Residue changes in a nanobody against an anti-sigma factor antagonist

The target is an anti-sigma factor antagonist from Bacteroidota, possibly one domain of a longer protein.

Target sequence: MIDYFILNGETTTISLSGRLLSDNDLQAVSAEVEKLKNWKVILDLKDLSYINSSGIAFLVRILTRSRVNGGDTVICKVNSSLQKLFDITKMQDVFKIYDNQEDAIAHFK

Starting nanobody, numbered straight along the chain: QVQLVESGGGLVQAGGSLRLSCAASGYISSFSNIGWFRQAPGKEREGVAAMFIRTGRLLYADSVKGRFTISRDKGKNTVYLQMDSLKPEDTATYYCAANRVPSDGTIEWHWGQGTQVTVSS

Predicted complex (target, then binder):
Amino acid sequence: MIDYFILNGETTTISLSGRLLSDNDLQAVSAEVEKLKNWKVILDLKDLSYINSSGIAFLVRILTRSRVNGGDTVICKVNSSLQKLFDITKMQDVFKIYDNQEDAIAHFK
Amino acid sequence: QVQLVESGGGLVQAGGSLRLSCAASGYISSFSNIGWFRQAPGKEREGVAAMFIRTGRLLYADSVKGRFTISRDKGKNTVYLQMDSLKPEDTATYYCAANRVPSDGTIEWHWGQGTQVTVSS
């Protein structure tokens, strides 16, 4: 089950918590993404404990949507449990990934 | 049926402080997260601060980081927003809101009525 919160400002931070696995998880977060007005997006993954291939494809869809709307999507705070999966799937080739929120925000300045 | 009631708004000089309270009529532990939103006239509603209930993690919008603090009374169904170093741009109606993400993915948001915060220069 996924939990999320969206903070709007100069950037949009989408904080994910729990597991991003099922179509229901994806649909809940997708509904919020469809409402975005500010496409300078930061995905905060600190509390994301697990993600599967469908979840990864969804994150890439957010990136595509942000770029189509003149913005971008970056990731911050990938925890150690997800780091190996991100290495295997080459997520660093798709996203700029930062250790902290401050560096992620600086990407958009 | 859970109801959220905000209180603590008012008029304050720039640089001043206010403490907002959000009292819940049901169990806050039944939500996935709870937080504060604000809406100034002519602007879209924006998230200000939030708490993930399961982990206790706190989240803040960049514009309020270091000035605002969200907290929860463990023995009560009450969430607080301490607002320090207030600026005129913090003027807005502040809403308490909580959500639950059921297994079917339907978003279930519960909103308070709002409390006005006005910061004069």
């Amino acid at each position: 089950m996924i939990d999320y919160f969206i903070l709007n400002g100069e950037t949009t931070t989408i904080s994910l918590s729990g597991r991003l696995l099922s179509d229901n998880d994806l649909q809940a977060v997708s509904a919020e993404v469809e409402k975005l007005k500010n496409w300078k997006v930061i995905l905060d993954l600190k509390d994301l404990s697990y993600i599967n291939s469908s979840g990864i494809a969804f994150l890439v869809r957010i990136l595509t949507r942000s770029r189509v709307n003149g913005g971008d999507t970056v990731i911050c705070k990938v925890n150690s449990s997800l780091q190996k999966l991100f290495d295997i799937t080459k997520m660093q080739d798709v996203f700029k990934i930062y250790d902290n929120q401050e560096d992620a925000i600086a990407h958009f300045k | 049926q859970v109801q959220l009631v905000e209180s603590g708004g008012g008029l304050v000089q720039a640089g001043g402080s206010l403490r907002l309270s959000c009292a819940a009529s049901g169990y806050i532990s039944s939500f996935s997260n709870i937080g504060w939103f604000r809406q100034a006239p002519g602007k879209e509603r924006e998230g200000v601060a939030a708490m993930f209930i399961r982990t206790g993690r706190l989240l803040y919008a960049d514009s309020v980081k270091g000035r605002f603090t969200i907290s929860r009374d463990k023995g009560k169904n009450t969430v607080y927003l301490q607002m320090d170093s207030l600026k005129p741009e913090d003027t807005a109606t502040y809403y308490c809101a909580a959500n639950r993400v059921p297994s079917d993915g339907t978003i279930e948001w519960h909103w308070g009525q709002g409390t006005q915060v006005t910061v004069s220069s």

Every structure and every binding effect described here was computed by a model; none was measured at the bench.

1. We begin in the second binding loop, CDR2, with two changes made together: arginine 54 to asparagine and arginine 57 to asparagine. With both in place, predicted binding fell far below the reference, which at this point was the starting design, so the reference stayed. In that design, the binder's Arg54 hydrogen-bonded to the target's Ser17, and its Arg57 formed salt bridges with the target's Asp44 and Asp47. The model gave no reliable placement for the double variant, so there are no new contacts to compare. Asparagine carries no charge, so losing the salt bridges probably hurt, though the pair cannot be separated.

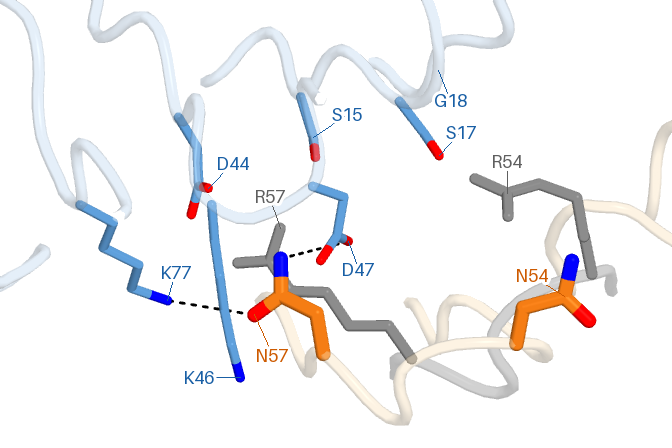
Close-up of arginine 54 to asparagine and arginine 57 to asparagine, old side chains gray, new ones orange and target residues blue, including Ser17, Asp44 and Asp47. Here and below, any dashes link polar atoms that lie close in one sampled model; only those that persist from model to model count as bonds in the text.

2. Now to the third binding loop, CDR3, and a single change: proline 102 to tyrosine. If the binder underwent this change, its complex with the target was predicted to form much less readily, and the starting design remained the reference. The old proline had no steady contact with the target, so no obvious interaction was given up. The tyrosine variant could not be placed with confidence either. The contacts simply don't explain this one.

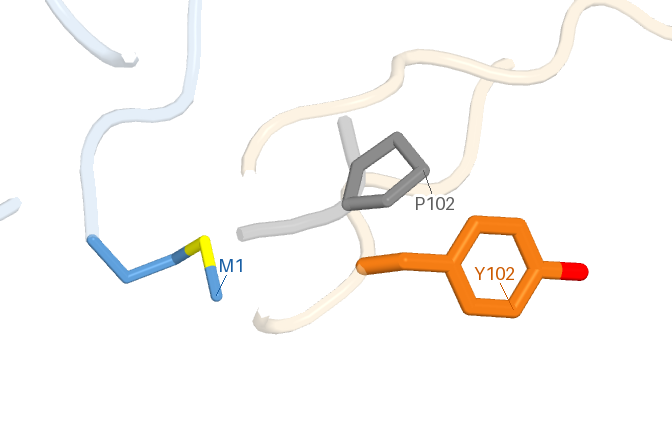
Close-up of proline 102 to tyrosine, with the target's Met1 drawn.

3. Two changes came together here: leucine 59 to threonine, in CDR2, and isoleucine 107 to valine, in CDR3. For this pair, the model expected binding to fall a long way, and the reference was kept. Leu59 had rested against the target's Phe5 and Ser15, while Ile107 had rested against Tyr4. No trustworthy pose came back for the variant. Both replacements are smaller, and threonine is also more polar, so a loss of greasy contact is a fair inference. How much each contributed is unknown.

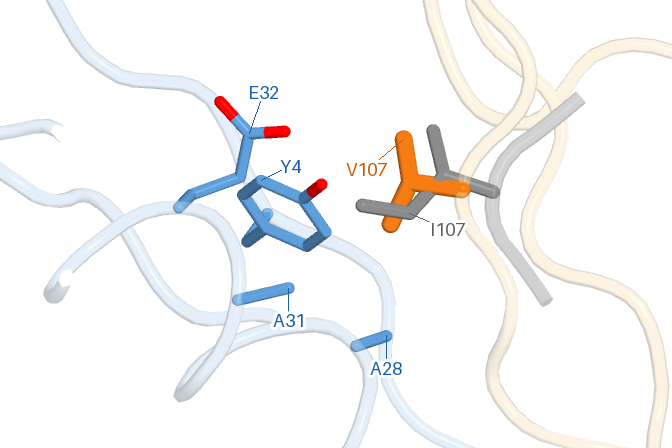
Close-up of isoleucine 107 to valine, with the target's Tyr4, Ala28, Ala31 and Glu32 drawn.

4. The next change, asparagine 99 to threonine, was also in CDR3. It was likely, relative to the reference, strongly detrimental to binding the target, and it was not carried forward. In the reference, Asn99 made only light contact with the target's Asp3 and Tyr4. The model could not settle where the threonine version would sit. Threonine is polar too, but it lacks asparagine's amide group, and that may be what was missed. With so light a contact to begin with, this remains a tentative reading.

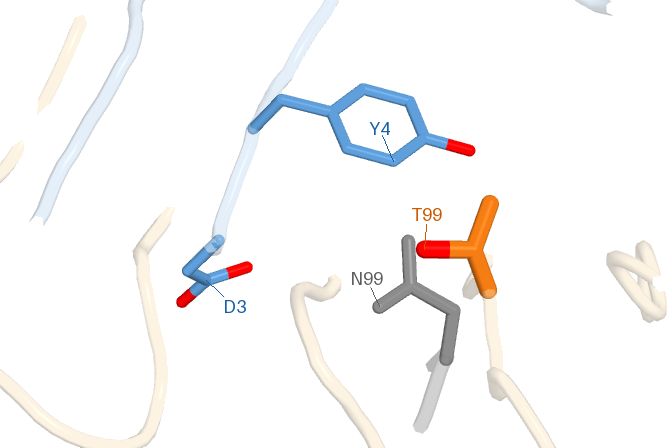
Close-up of asparagine 99 to threonine, with the target's Asp3 and Tyr4 drawn.

5. Serine 32 to asparagine, in the first binding loop, CDR1, was paired with leucine 59 to phenylalanine in CDR2. With the two in place, predicted binding dropped sharply, and the reference stood. Ser32 had been in contact with the target's Asp3, and Leu59 with Phe5 and Ser15. Again there was no dependable pose for the variant. Both new side chains are larger than the old ones, so crowding is a possible cause, but nothing here tells us which change did the damage.

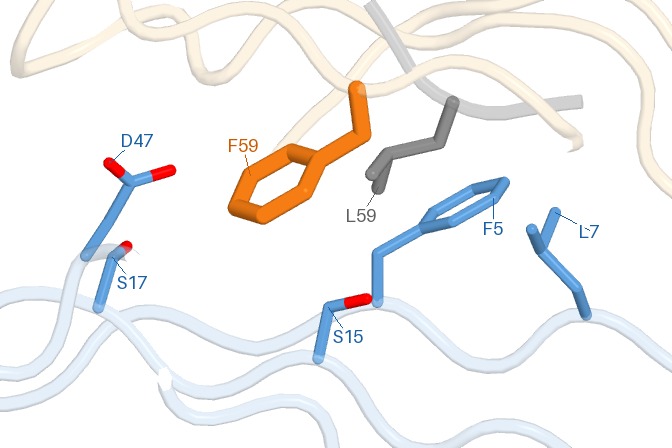
Close-up of leucine 59 to phenylalanine, with the target's Phe5, Leu7, Ser15, Ser17 and Asp47 drawn.

6. This trial joined phenylalanine 52 to isoleucine, in CDR2, with aspartate 104 to asparagine, in CDR3. If the binder underwent both, its complex was predicted to form far less readily, so the reference did not move. Phe52 had lain across a broad patch of the target: Asp3, Tyr4, Phe5, Ser15 and Ser17. Asp104 had only brushed Asn24. The variant's placement was too uncertain to read. Isoleucine is greasy but smaller and has no aromatic ring, so it probably covered that patch less well. The part played by position 104 stays open.

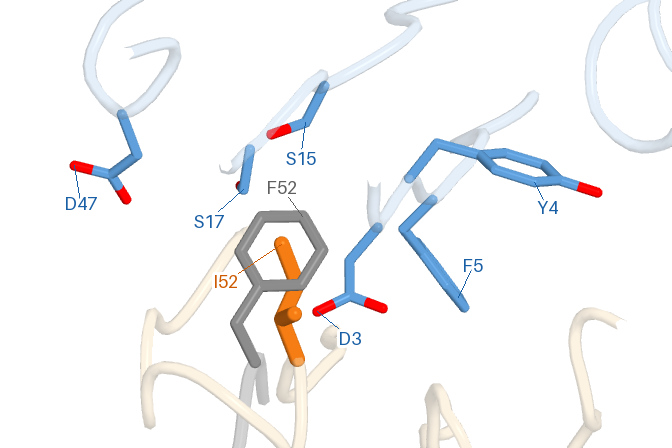
Close-up of phenylalanine 52 to isoleucine, with target residues including Tyr4, Phe5, Ser15 and Ser17 drawn.

7. Next came tryptophan 109 to arginine, in CDR3. For this change, the model expected binding to rise, and the variant became the new reference. The tryptophan had sat against the target's Phe5, whereas the arginine made only slight contact with Tyr4. Other parts of the interface shifted: the binder's Ser32 gained a hydrogen bond to Asp3, and the backbones of Asn33 and Gly47 gained bonds to Asp3 and Asn8. In exchange, Asn33 lost its contact with Phe5, and Arg54 lost its bond to Ser17. The gain may owe more to those new bonds than to anything the arginine touched itself.

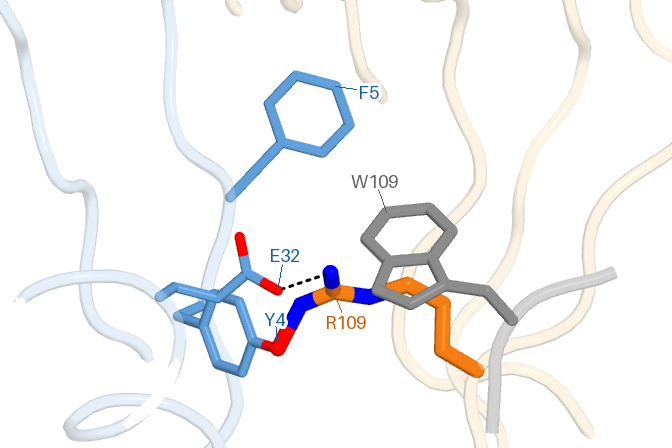
Close-up of tryptophan 109 to arginine, with the target's Tyr4, Phe5 and Glu32 drawn.

8. Back in CDR2, the change was arginine 57 to lysine. It was likely, relative to the reference, severely detrimental to binding the target, and it was dropped. This time there was a pose to read. Lysine kept the positive charge and both salt bridges, to the target's Asp44 and Asp47, but lost the contact with Lys46. Elsewhere, the backbone bonds from Asn33 to Asp3 and from Gly47 to Asn8 disappeared, as did Glu46's contact with Asn8. Charge alone, then, seems not to have been enough; arginine's larger, flatter charged group may suit this spot better.

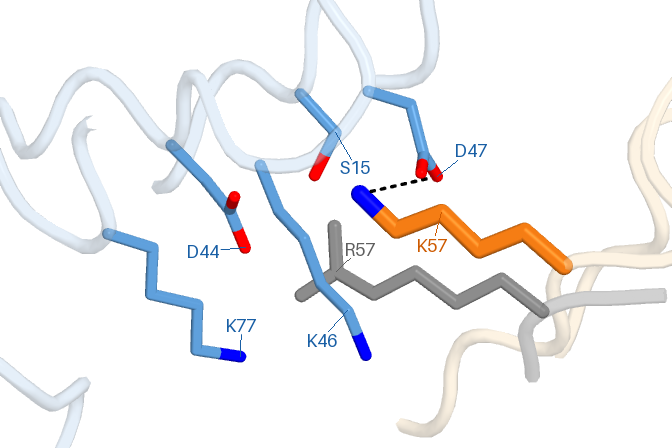
Close-up of arginine 57 to lysine, with the target's Ser15, Asp44, Lys46, Asp47 and Lys77 drawn.

9. At the position that had just become arginine, the change was arginine 109 to glutamine. With it in place, predicted binding fell steeply, and the arginine version remained the reference. Arg109 had only grazed the target's Tyr4, and the glutamine variant had no reliable pose of its own. Glutamine is polar but uncharged, so the positive charge may matter here, even though the contacts show no clear partner for it.

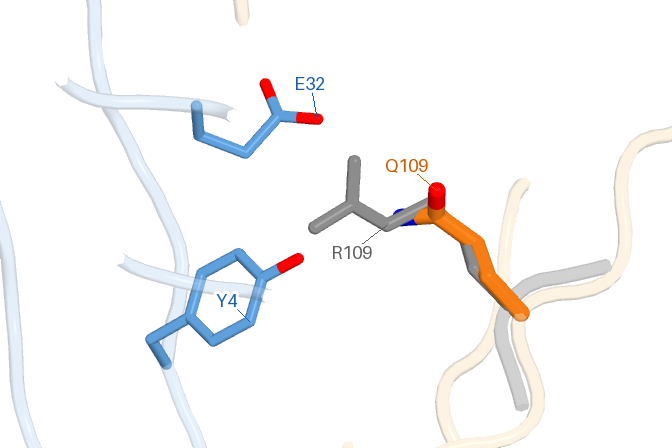
Close-up of arginine 109 to glutamine, the variant laid onto the earlier design's pose, with the target's Tyr4 and Glu32 drawn.

10. Position 52 came up again, this time alone: phenylalanine 52 to histidine. If the binder underwent this change, its complex was predicted to form less readily, a clear loss though not among the steepest, and the reference was retained. Histidine stayed against the target's Phe5 and gained a hydrogen bond to Ser17, but it gave up Phe52's contacts with Tyr4 and Ser15. Nearby, Leu59 lost Ser15 and Ile107 lost Ile2. Histidine's ring is smaller and more polar, so one new bond probably didn't repay the lost cover.

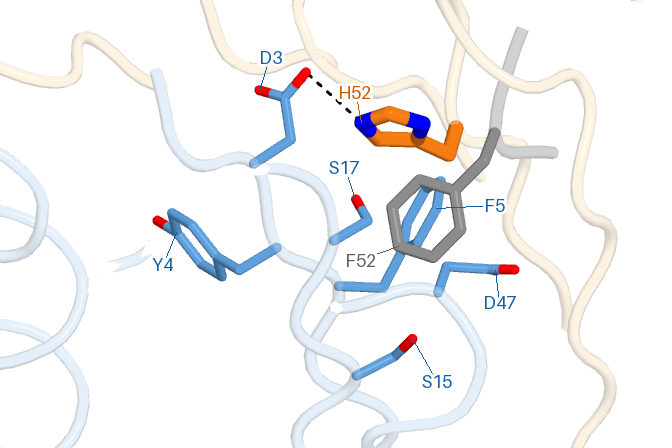
Close-up of phenylalanine 52 to histidine, with target residues including Tyr4, Phe5, Ser15 and Ser17 drawn.

11. Two changes were made here: serine 32 to asparagine in CDR1, and leucine 59 to tyrosine in CDR2. For the pair, the model expected binding to fall heavily, and the reference held its place. By now Ser32 was hydrogen-bonded to the target's Asp3, and Leu59 lay against Leu7 and Ser15. No confident placement emerged for the variant. Tyrosine is bulkier than leucine and brings a polar hydroxyl to a greasy contact, which may have been a poor match. Asparagine 32 was present as well, so the blame cannot be assigned.

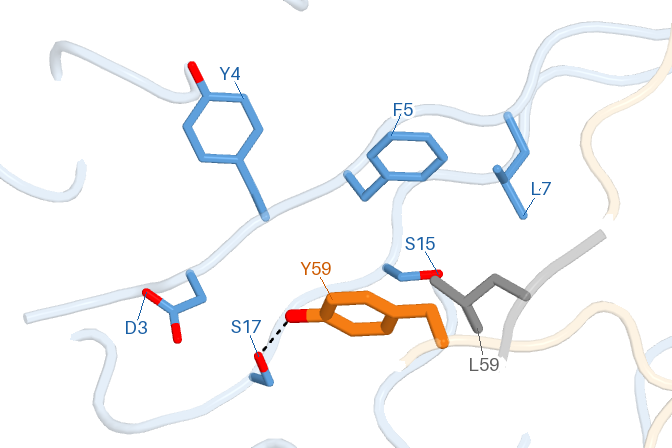
Close-up of leucine 59 to tyrosine, with target residues including Phe5, Leu7 and Ser15 drawn.

12. In CDR3, threonine 106 to valine was combined with isoleucine 107 to aspartate. Together they were likely, relative to the reference, highly detrimental to binding the target, and neither was kept. Position 106 had no steady target contact before or after. At 107, isoleucine's contact with the target's Ile2 gave way to faint touches on Tyr4, Ala28 and Glu32. Hydrogen bonds to Asp3 from Asn99 and from the backbone of Asn33 were lost, along with Gly47's backbone bond to Asn8. A likely reason is that aspartate put a negative charge near Glu32, where a greasy side chain had been.

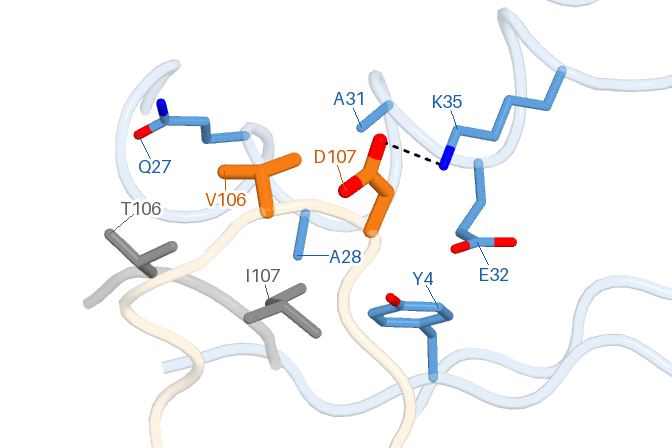
Close-up of threonine 106 to valine and isoleucine 107 to aspartate, the old binder laid onto the new pose, with target residues including Tyr4, Ala28 and Glu32 drawn.

13. Proline 102 to tyrosine returned, now accompanied by serine 103 to arginine, its neighbor in CDR3. With both in place, predicted binding rose, and this variant became the new reference. Neither old residue had held a steady contact with the target; both new ones lightly touched Met1. That is a modest change, and it doesn't fully account for the gain. Tyrosine 102 had done badly alone, but in the design that still had tryptophan 109. So we can't say whether Arg103 or the changed background made the difference.

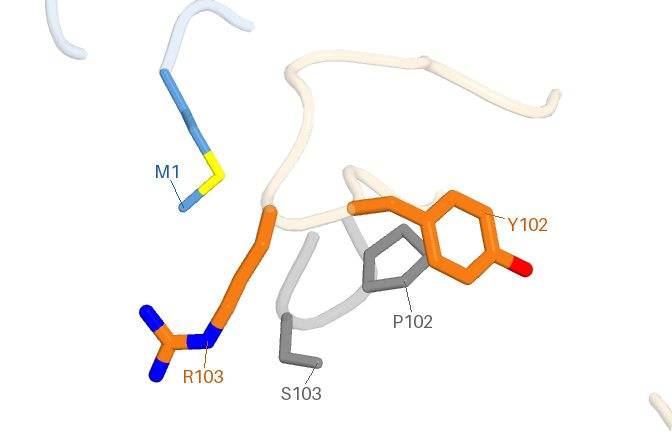
Close-up of proline 102 to tyrosine and serine 103 to arginine, with the target's Met1 drawn.

14. In CDR1, the change was serine 32 to lysine, on its own. If the binder underwent it, its complex was predicted to form far less readily, and the reference was unchanged. On paper, a positive lysine beside the target's Asp3 sounds attractive. In the model, lysine still touched Asp3 but no longer hydrogen-bonded to it, and the binder's Val101 lost its own contact with that residue. The longer side chain may have disturbed a close fit that small serine allowed.

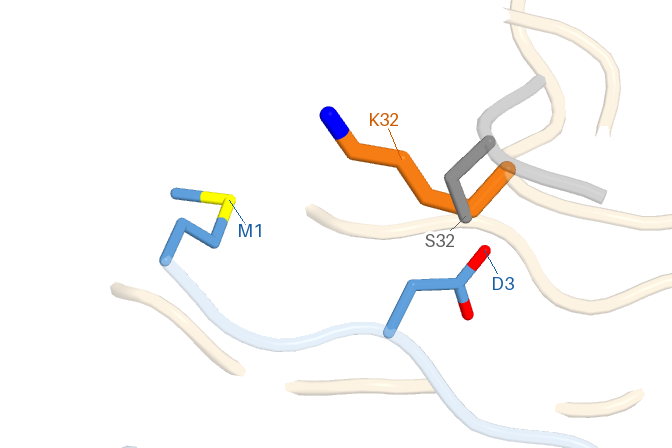
Close-up of serine 32 to lysine, with the target's Met1 and Asp3 drawn.

15. Arginine 109 to glutamine was tried again, now in the design carrying Tyr102 and Arg103. For this change, the model expected binding to fall far, and the reference stayed put. Glutamine lost even the slight touch on the target's Tyr4. Arg103 did gain a firmer contact with Met1, but Ser32 lost its bond to Asp3, and both Glu46 and the backbone of Gly47 lost interactions with Asn8. As before, the missing positive charge is the simplest explanation, though still an inference.

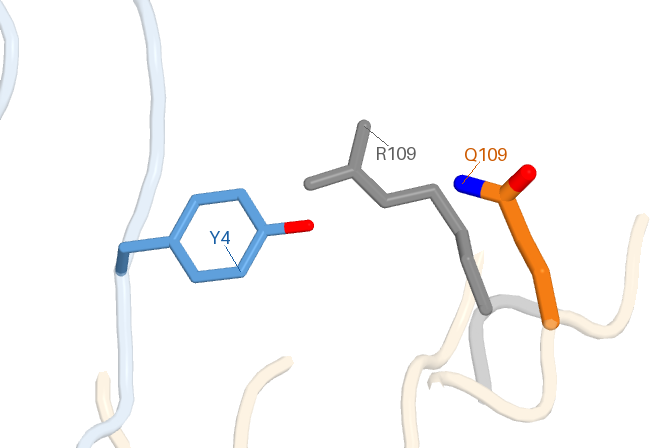
Close-up of arginine 109 to glutamine, with the target's Tyr4 drawn.

16. Next, in CDR1, came asparagine 33 to serine. It was likely, relative to the reference, highly beneficial for binding the target, and it was carried forward. Asn33 had made two hydrogen bonds to the target's Asp3, one from its backbone, and another to the backbone of Tyr4. Serine kept both Asp3 bonds, gave up the Tyr4 one and came to rest against Phe5. Elsewhere, Thr55 gained a bond to Asp47, Phe52 exchanged Phe5 for Leu16, and Asp62 reached Gly9. Serine is small and polar, so it may have allowed a closer fit while keeping its hold on Asp3.

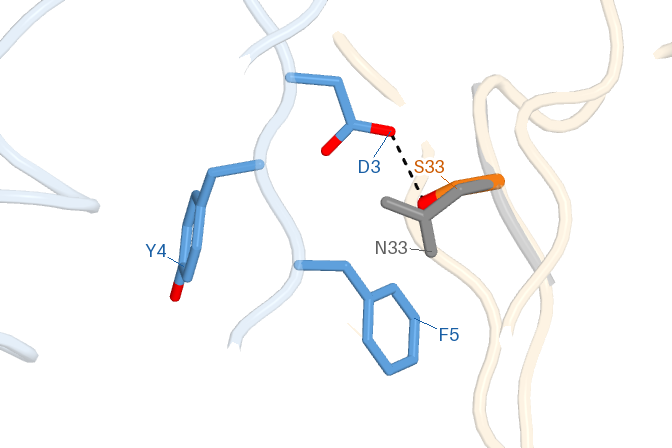
Close-up of asparagine 33 to serine, with the target's Asp3, Tyr4 and Phe5 drawn.

17. Finally for CDR2, alanine 50 to proline. With this change in place, predicted binding fell drastically, and the serine 33 design stayed the reference. Proline actually touched more of the target at its own position, Leu7 as well as Phe5. But Glu46 lost its contact with Asn8, and Gly47 lost its backbone hydrogen bonds to that same residue. Proline restricts the backbone, which may have pulled this neighboring stretch out of place.

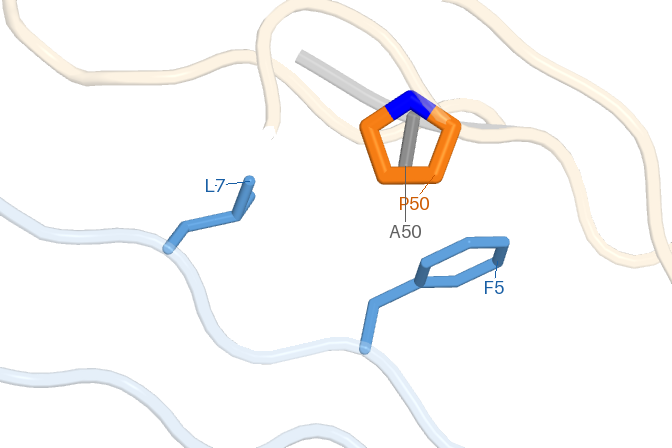
Close-up of alanine 50 to proline, with the target's Phe5 and Leu7 drawn.

That was the last trial. The best design overall was the one from trial 16, predicted to bind far better than the starting nanobody. It differs at four positions: serine 33, tyrosine 102, arginine 103 and arginine 109.

Best design: QVQLVESGGGLVQAGGSLRLSCAASGYISSFSSIGWFRQAPGKEREGVAAMFIRTGRLLYADSVKGRFTISRDKGKNTVYLQMDSLKPEDTATYYCAANRVYRDGTIERHWGQGTQVTVSS

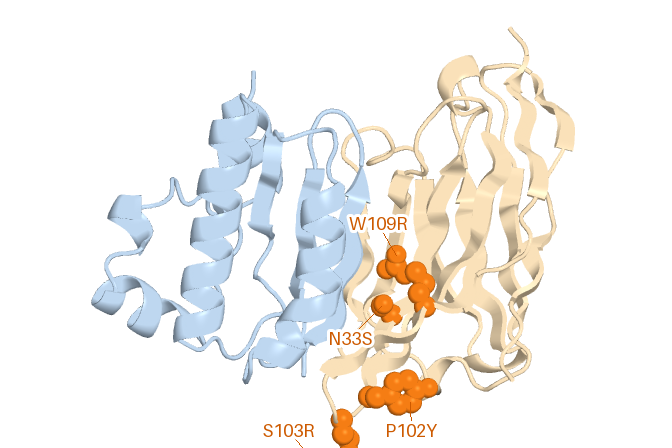
The whole final complex, target pale blue and binder pale orange, with the side chains that differ from the start shown as orange spheres.

So what does this target want from a binder? Its exposed strand, from Ile2 to Asn8, is the center of the modelled interface. At Asp3, the predictions favor small, polar residues: serine at 32 and at 33, with asparagine at 99 adding hydrogen bonds. Lysine at 32 was predicted to do badly despite its opposite charge.

Over the greasier surface, they favor phenylalanine at 52, leucine at 59 and isoleucine at 107. Histidine at 52 was a loss by itself; the other replacements at these three positions were tested only in pairs, so that advice is less certain. Alanine at 50 is worth keeping, since proline there coincided with the loss of Gly47's backbone bonds to Asn8.

Near Asp44 and Asp47, the predictions favor arginine at 57, and even lysine was a poor substitute. At 109, arginine was preferred to both tryptophan and glutamine, though its contacts don't show why. Tyrosine 102 and arginine 103 are best treated as a pair, because tyrosine failed without arginine in an earlier background. The broader lesson is to avoid judging a change by its own contacts alone: several of the largest predicted losses came with bonds breaking elsewhere along that strand.